A tryptophan, the second-to-last residue of the chain, is the most distinctive feature of this site on a rhodanese domain-containing protein from leotiomyceta. The binder is a helical minibinder of 75 residues.

Target sequence: MSNYTVASLKRVSAKALSEKILEEQEQAEPSFAVIDVRDVDYIGGHIKGSTNIPCNKIDALMPTLLRKVKDKKTVIFHCALSQQRGPFAALKYLRERDGLLAALGEAPPADQEVLLLERGFTGWQEDYGEDERLTEGFRKEIWR

Starting binder: QISEEEFKKNYQEFFVYLLGFFEQKGIKPDLEKAKEILDKAAKSGQFPFSLGETDEQYEQYDKLAEELLKLYLKQ

Predicted structure:
């Protein structure tokens, strides 16, 4: 029986994620993936290197998400505030990952960490929006 | 009533949503025009009070965004 709940989701701060991005920026294949599940509000910038999987399309895009992240040590989900869509997407991934990989004849990852970015992109941009090493496509006039 | 800080946060969140809503309709919004229309809605009391990531809030967001898009297109 799955024990995945919003309360049991592990979290990562924007500061910790920023350090991980900078530590791995010279690597061809980062050990982590950032999954941005914003939909209508996916505008004004995003975390550098992140992939947008809109939450309202996540069912249809789950196979694509799996192929992108199955070999990553860490997968980090977020939305605008990481209060509803981010937790939902992370839990859905955790609950479906192993069964879907098994249906494709693939072994589930043994120790993949799935994290929620605290305070989402809204919190991220407060500290890192204008840092081009960390944020891509930032539109200061929308946020300031 | 909500604090000034909370109002500013809610305003920012809805403004971002409104711009994304326009772009999903194929409109690249003029930011000053869109902000002016949102400011008028806020002064008239049309701005949603309870903002966050809930289903009811997104329904309210969509309703207001549709109304503001109509005003935007008339100008």
């Amino acid at each position: 029986m799955s024990n995945y709940t919003v309360a049991s989701l592990k979290r990562v701060s924007a500061k910790a994620l920023s350090e991980k991005i900078l530590e791995e920026q010279e690597q061809a294949e980062p050990s982590f993936a950032v999954i941005d599940v914003r939909d209508v509000d996916y505008i004004g910038g995003h975390i550098k290197g992140s992939t947008n999987i809109p939450c309202n399309k996540i069912d249809a895009l789950m196979p694509t998400l799996l192929r992108k992240v199955k070999d990553k040590k860490t997968v980090i989900f977020h939305c605008a505030l990481s209060q509803q869509r981010g937790p939902f997407a992370a839990l859905k991934y955790l609950r479906e990952r192993d069964g879907l990989l098994a249906a494709l004849g693939e072994a589930p990852p043994a120790d993949q960490e799935v994290l929620l970015l605290e305070r989402g992109f809204t919190g991220w941009q407060e500290d890192y929006g204008e840092d081009e090493r960390l944020t891509e496509g930032f539109r200061k006039e929308i946020w300031r | 009533q909500i604090s000034e800080e909370e109002f500013k946060k809610n305003y920012q969140e809805f403004f971002v949503y409104l711009l994304g809503f326009f772009e999903q309709k194929g409109i690249k919004p003029d930011l000053e025009k869109a902000k002016e229309i949102l400011d008028k809605a806020a002064k008239s009391g049309q701005f949603p009070f309870s903002l966050g990531e809930t289903d009811e809030q997104y329904e309210q967001y969509d309703k207001l965004a549709e109304e503001l898009l109509k005003l935007y297109l008339k100008q």

All structures and outcomes here are computed, and no experiment backs any judgment of binding.

At the start, the binder's first helix lies along the target's Val40, Ile43, Leu81, Ile142 and Trp143, while a binder loop reaches the target's Gln84 and Arg85. Each trial makes substitutions in the template, meaning the best binder so far.

## Trial 1

Problem: What follows from changing valine 16 to isoleucine and leucine 19 to tyrosine?

Solution: The variant underperforms the template in silico. Ile16 keeps the target's Trp143 and adds Ile43 and Ile142, while Tyr19 gains a hydrogen bond to the target's Arg139. These richer contacts do not explain the loss.

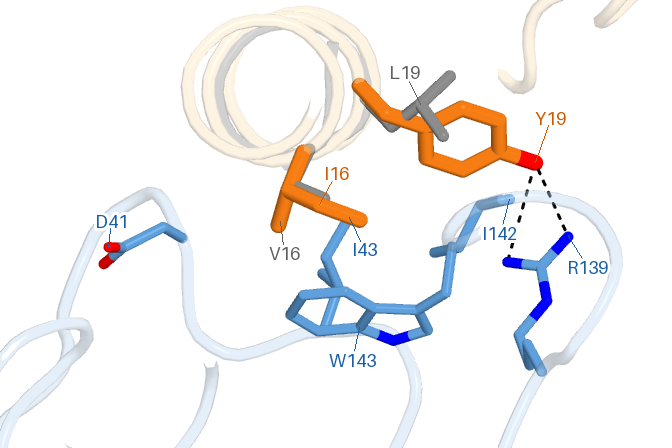
Valine 16 to isoleucine and leucine 19 to tyrosine near the target's Ile43, Arg139, Ile142 and Trp143, with old side chains gray, new ones orange and target residues blue. Here and below, any dashes link polar atoms that lie close in one sampled model; a bond that most other predictions lack is treated as absent in the text.

## Trial 2

Problem: How does the binder fare with leucine 19 to valine and leucine 51 to proline?

Solution: It is predicted to bind better and becomes the template. In the first helix, position 19 shifts from the target's Ile142 to Ile43, which the binder's Val16 now also touches. In the loop, Pro51 meets the target's Leu81, where leucine had no steady partner. Either nonpolar contact could help.

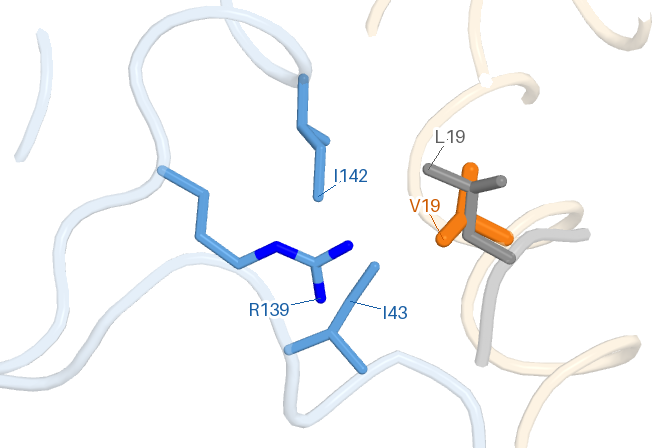
Leucine 19 to valine beside the target's Ile43, Arg139 and Ile142.

## Trial 3

Problem: Take phenylalanine 21 to histidine, leucine 31 to threonine and glutamate 53 to valine. What happens?

Solution: The trio scores above the template and is carried forward. Glu53 had come to only graze the target, whereas Val53 rests against its Arg85 and Phe88, plausibly a good nonpolar fit. The binder's Glu13 gains a salt bridge to Arg85. His21 stays peripheral and Thr31 loses the target's Ile142, so the loop is the likelier, though unproven, source of the gain.

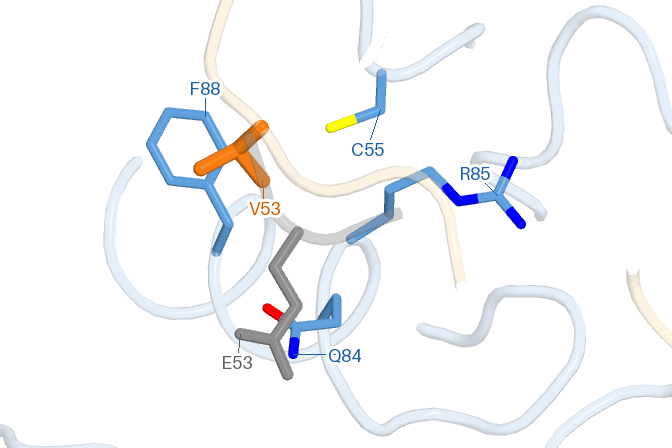
Glutamate 53 to valine near the target's Gln84, Arg85 and Phe88, with the old binder laid onto the new pose.

## Trial 4

Problem: What do lysine 28 to glutamate and valine 53 to leucine do together?

Solution: They give a binder expected to be weaker. Glu28 removes a positive charge near the target's Arg139 but hardly touches it. Leu53 retains the target's Arg85 and Phe88 and adds Gln84. Neither change in contacts accounts for the decline.

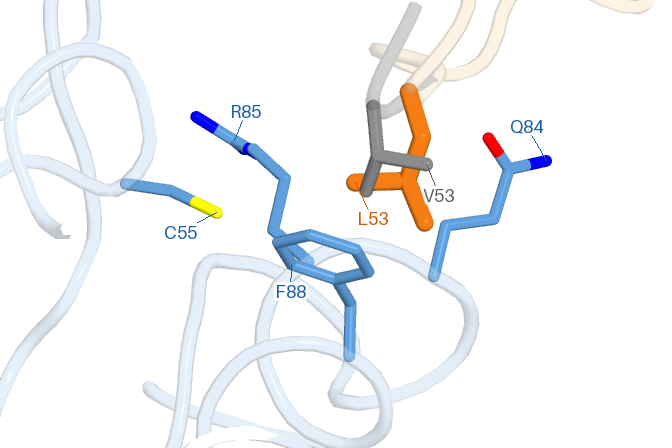
Valine 53 to leucine beside the target's Gln84, Arg85 and Phe88.

## Trial 5

Problem: What is the effect of glutamate 13 to leucine with valine 19 to leucine?

Solution: Predicted binding is weaker. Leu13 keeps the target's Leu81 but loses Ala80 and the salt bridge to Arg85, which may outweigh removing a negative charge near Asp41. Leu19 swings from the target's Ile43 back to Ile142.

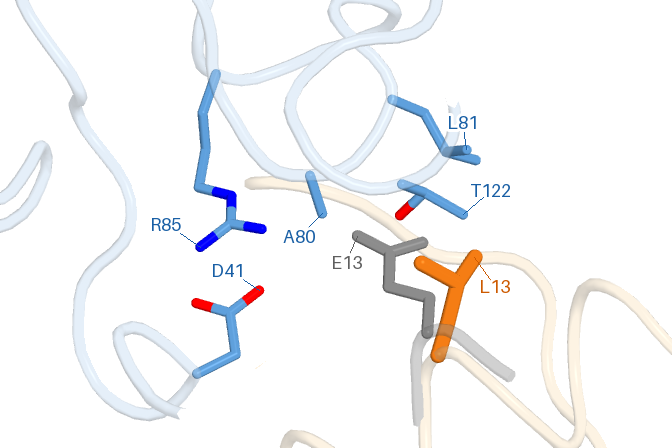
Glutamate 13 to leucine among the target's Asp41, Ala80, Leu81 and Arg85.

## Trial 6

Problem: How do glutamate 13 to aspartate and glutamate 23 to glutamine compare with the template?

Solution: They score far below it, and the variant cannot be placed reliably on the target. The binder's glutamates pair with the target's Arg85 and Arg139, respectively. Shortening one and neutralizing the other may compromise both salt bridges, but no new contacts can be trusted.

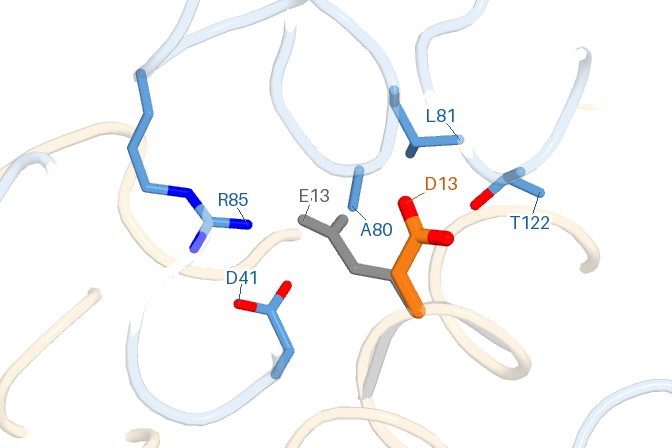
Glutamate 13 to aspartate near the target's Asp41, Leu81 and Arg85, with the variant laid onto the earlier pose.

## Trial 7

Problem: What comes of glycine 20 to isoleucine and tyrosine 58 to serine?

Solution: The variant is predicted to bind far worse, with no dependable binding mode. The binder's Gly20 skims the target's Val40 and Ile43, where a branched side chain may not fit. Serine in the third helix is also probably too short to replace Tyr58 against the target's Asp39 and Asn56.

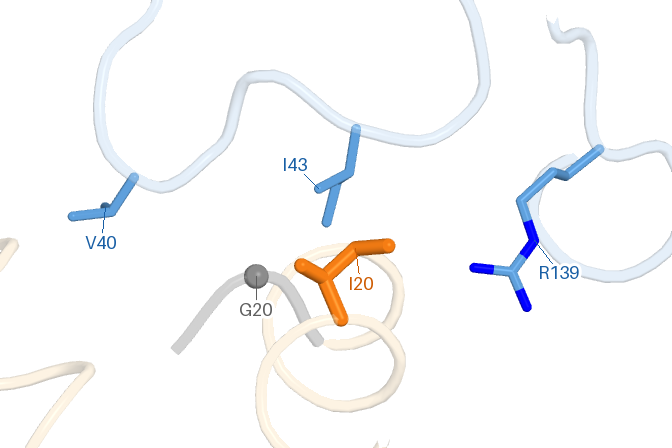
Glycine 20 to isoleucine beside the target's Val40 and Ile43.

## Trial 8

Problem: Consider glycine 20 to leucine, glutamine 24 to methionine and lysine 28 to arginine. How does the design do?

Solution: It underperforms badly in silico, and its placement is uncertain. Leu20 again adds bulk facing the target's Val40 and Ile43. Met24 replaces another neighbor of Val40, and Arg28 preserves a positive charge that sat near the target's Arg139. Crowding is a plausible cause.

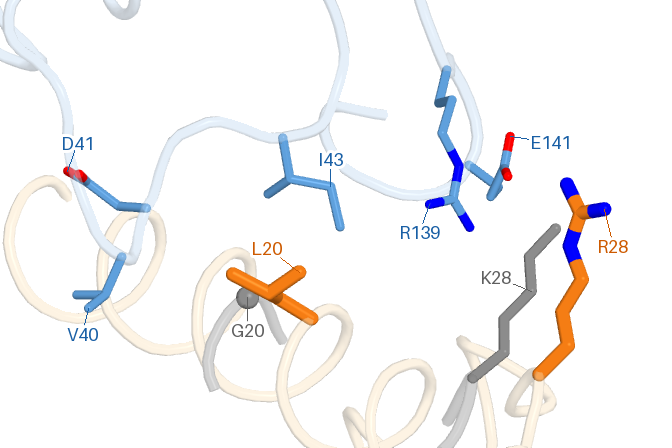
Glycine 20 to leucine and lysine 28 to arginine near the target's Val40, Ile43 and Arg139.

## Trial 9

Problem: What results from glutamine 12 to asparagine plus glycine 20 to tryptophan?

Solution: A much weaker binder is expected, and no credible complex emerges. Asn12 shortens a side chain that leans on the target's Trp143. Although never tested alone, each enlargement of the binder's Gly20 accompanies a collapse, suggesting that the helix lies too close to the target to allow one.

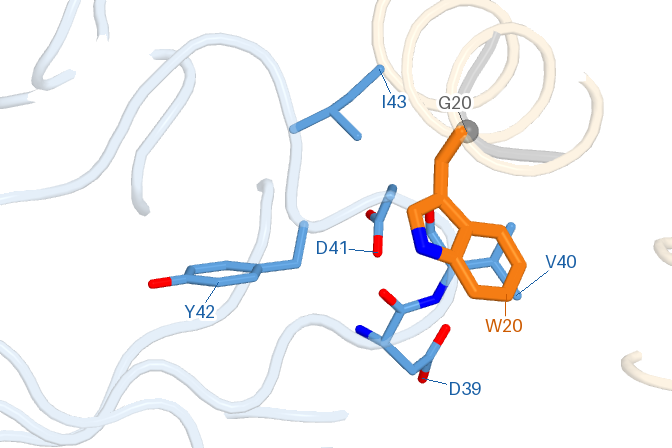
Glycine 20 to tryptophan near the target's Val40, Tyr42 and Ile43, with the variant laid onto the earlier pose.

## Trial 10

Problem: Where do glutamate 13 to leucine, tyrosine 17 to phenylalanine and histidine 21 to asparagine leave the design?

Solution: It scores below the template. Phe17 preserves contact with the target's Val40 and Asp41, and Asn21 settles against Val40. The likelier costs are that Leu13 cannot pair with the target's Arg85 and that the binder's Val53 loses the target's Phe88.

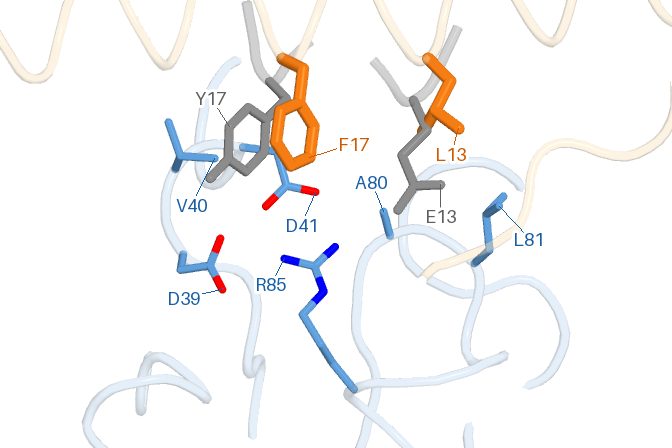
Glutamate 13 to leucine and tyrosine 17 to phenylalanine near the target's Val40, Asp41, Leu81 and Arg85.

## Trial 11

Problem: What does lysine 9 to glutamate do on its own?

Solution: The variant is predicted to bind more tightly and is the new template. Lys9, early in the first helix, only brushes the target's Leu81. Glu9 lies against that leucine and forms a salt bridge with the target's Arg119. The gain belongs to this substitution, probably because an acid suits the basic neighborhood.

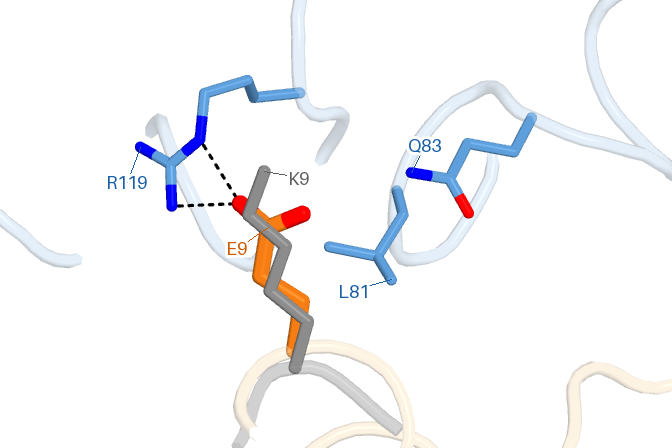
Lysine 9 to glutamate beside the target's Leu81, Gln83 and Arg119.

## Trial 12

Problem: How does the binder respond to glutamine 12 to glutamate and tyrosine 58 to tryptophan?

Solution: It is predicted to bind much more weakly. Glu12 leaves the target's Trp143 for Thr122. Trp58 moves to the target's Arg85, giving up Asn56 and the hydrogen bond that tyrosine's hydroxyl can offer Asp39. Disturbing two separate regions may explain the size of the drop.

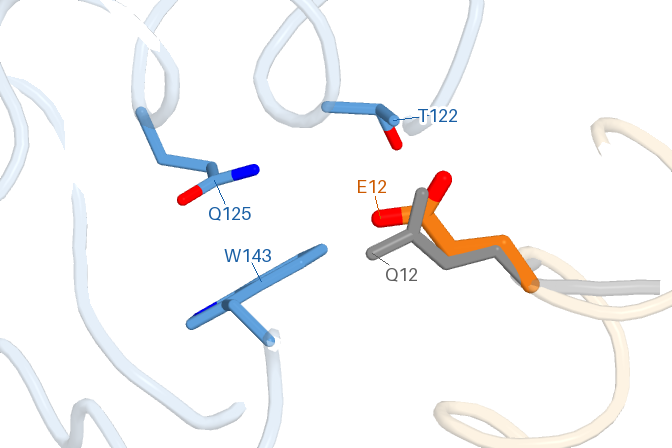
Glutamine 12 to glutamate near the target's Thr122, Gln125 and Trp143.

## Trial 13

Problem: What happens with serine 50 to asparagine, proline 51 to phenylalanine and tyrosine 58 to leucine?

Solution: The combination underperforms in silico. None of the new residues holds a steady contact. The old loop residues touched the target only lightly, so the larger costs are probably Tyr58's contacts with the target's Asp39 and Asn56, and Val53's with the target's Phe88.

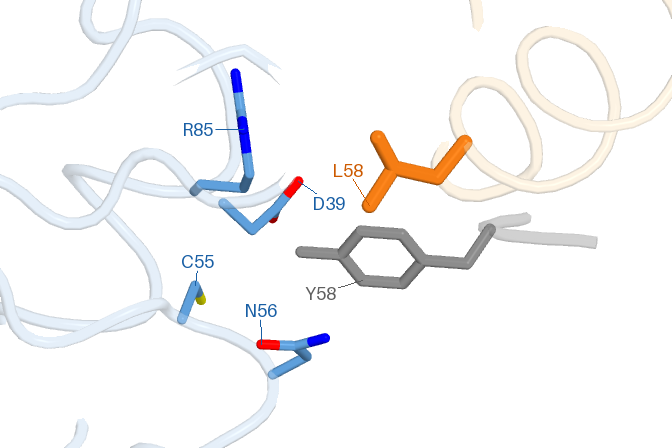
Tyrosine 58 to leucine near the target's Asp39, Asn56 and Arg85.

## Trial 14

Problem: What is the outcome of glutamate 13 to tryptophan with glutamate 23 to glutamine?

Solution: It scores about level with the template, which stays. Both salt bridges disappear, but Trp13 hydrogen-bonds to the target's Asp41 and Gln23 to its Arg139, perhaps compensating. Neither bridge is therefore indispensable, and Gln23 alone is unlikely to explain trial 6.

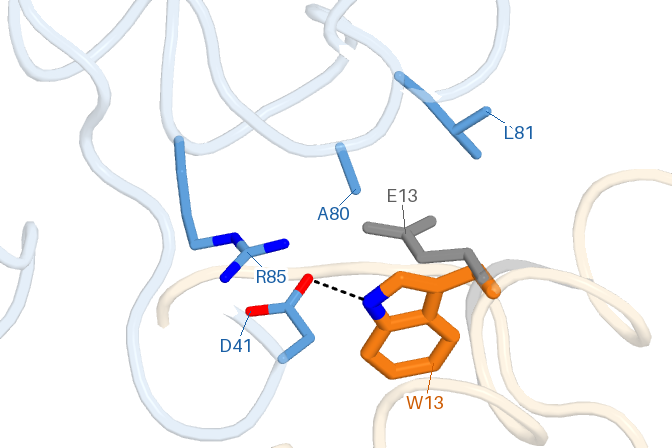
Glutamate 13 to tryptophan among the target's Asp41, Ala80, Leu81 and Arg85.

## Trial 15

Problem: What if the substitutions are glutamate 13 to leucine and valine 16 to leucine?

Solution: The variant is predicted to bind worse. Leu16 retains the target's Ile43 and Trp143 but loses Asp41 and Ile142. Leu13 touches only the target's Leu81 and, unlike glutamate or tryptophan, offers no polar bond. The binder's Glu9 also parts from the target's Arg119.

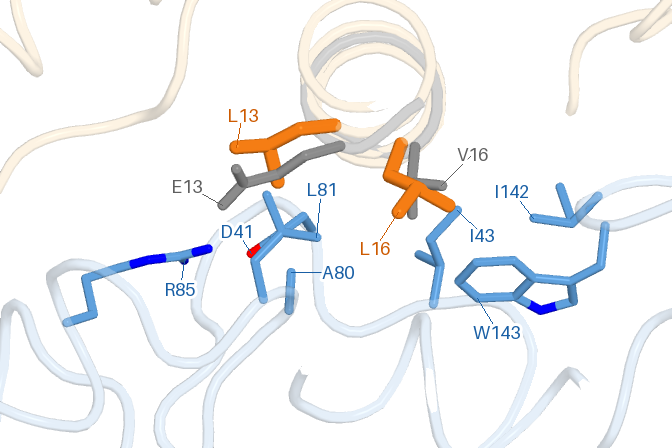
Valine 16 to leucine and glutamate 13 to leucine near the target's Ile43, Leu81, Arg85, Ile142 and Trp143.

## Trial 16

Problem: How do threonine 31 to leucine and proline 51 to tyrosine fare?

Solution: They outperform the template in silico, and both are kept. Leu31, in the second helix, regains the target's Ile142. Tyr51 lies against the target's Asp39 and Arg85, hydrogen-bonding to Asp39 and, through its backbone, to Gln84. The binder's Gln57 bonds to Gln84 too.

These gains apparently outweigh Tyr58 losing the target's Asp39 and Glu9 losing its Arg119. Phenylalanine found no partner at position 51 in trial 13, which hints that the hydroxyl matters.

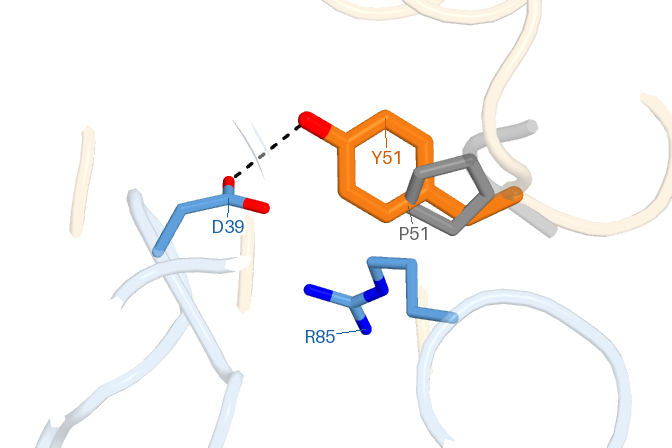
Proline 51 to tyrosine beside the target's Asp39 and Arg85.

## Trial 17

Problem: What follows from valine 19 to isoleucine, lysine 35 to glutamate and serine 50 to glycine?

Solution: A weaker binder is expected. Val19 now spans the target's Ile43 and Ile142, but Ile19 touches only Ile43. Gly50 lacks serine's hydrogen bond to the target's Gln84. Salt bridges from Glu35 and Glu9 to the target's Arg144 and Arg119, respectively, do not seem to repay those losses.

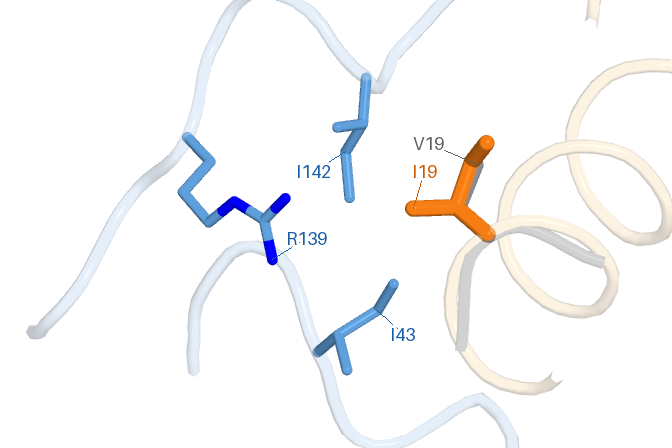
Valine 19 to isoleucine near the target's Ile43, Arg139 and Ile142.

## Trial 18

Problem: What do glutamate 9 to aspartate and histidine 21 to tyrosine bring?

Solution: The design scores below the template. The shorter Asp9 keeps the target's Leu81 but trades a hydrogen bond to Gln83 for a salt bridge to Arg119. Tyr21 remains peripheral. The binder's Tyr51 and Gln57 both lose their bonds to the target's Gln84, a possible cause even though Tyr58 regains the target's Asp39.

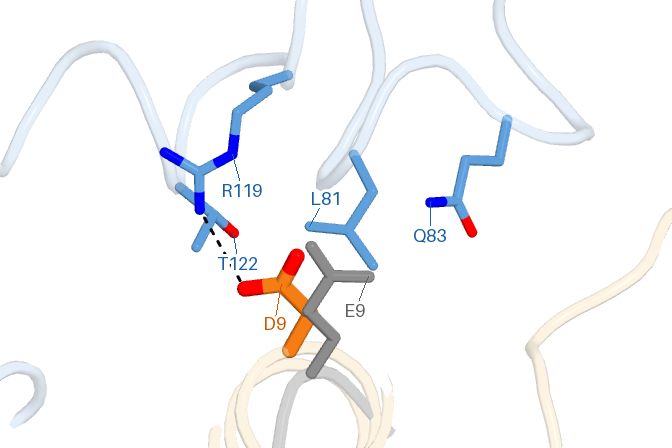
Glutamate 9 to aspartate beside the target's Leu81, Gln83 and Arg119.

## Trial 19

Problem: How does the binder do with phenylalanine 15 to tyrosine and valine 53 to phenylalanine?

Solution: It is predicted to bind more weakly. Tyr15 closes in on the target's Ile142, but Phe53 abandons the target's Arg85 and Phe88 for Gln84. The binder's Ser50 loses its bond to Gln84, and Tyr51 sits less closely against the target's Asp39. The larger residue may displace the loop.

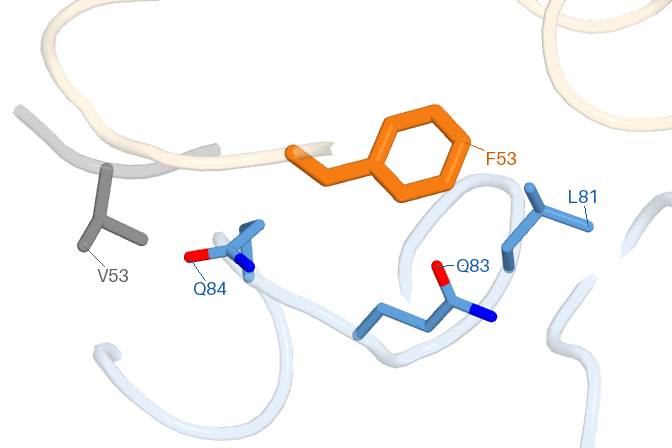
Valine 53 to phenylalanine near the target's Leu81, Gln83 and Gln84, with the old binder laid onto the new pose.

## What the target wants

The best design comes from trial 16 and scores far above the start, with a confidently predicted interface. Its new residues are Glu9, Val19, His21, Tyr51 and Val53.

Final binder: QISEEEFKENYQEFFVYLVGHFEQKGIKPDLEKAKEILDKAAKSGQFPFSYGVTDEQYEQYDKLAEELLKLYLKQ

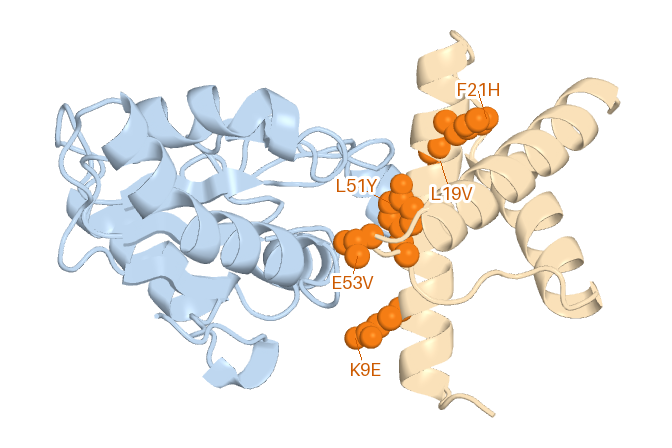
The final complex, with the target pale blue, the binder pale orange and side chains that differ from the start as orange spheres.

Only Glu9 is tested alone, so the other preferences are inferred from combinations. Along the binder's first helix, the predictions favor compact valines at 16 and 19 against the target's Ile43 and Ile142, with Val16 and Gln12 also meeting its Trp143. They favor glycine at 20, flanked by Tyr17 and Gln24 on the target's Val40. Glutamates suit positions 9, 13 and 23, facing the target's Leu81 and Gln83, Arg85, and Arg139, respectively, although hydrogen-bonding replacements can serve at 13 and 23.

Beyond that helix, the predictions favor Leu31 by the target's Ile142, Tyr51 at its Asp39 and Arg85, Val53 on its Arg85 and Phe88, and Tyr58 beside its Asn56. The binder's Ser50 and Gln57 supply hydrogen bonds to the target's Gln84.

The predictions disfavor bulk at binder position 20, larger residues at 16, 19 and 53, leucine or aspartate at 13, and replacing Gln12 or Tyr58. They give little reason to add a salt bridge at the expense of close packing and hydrogen bonds already in place.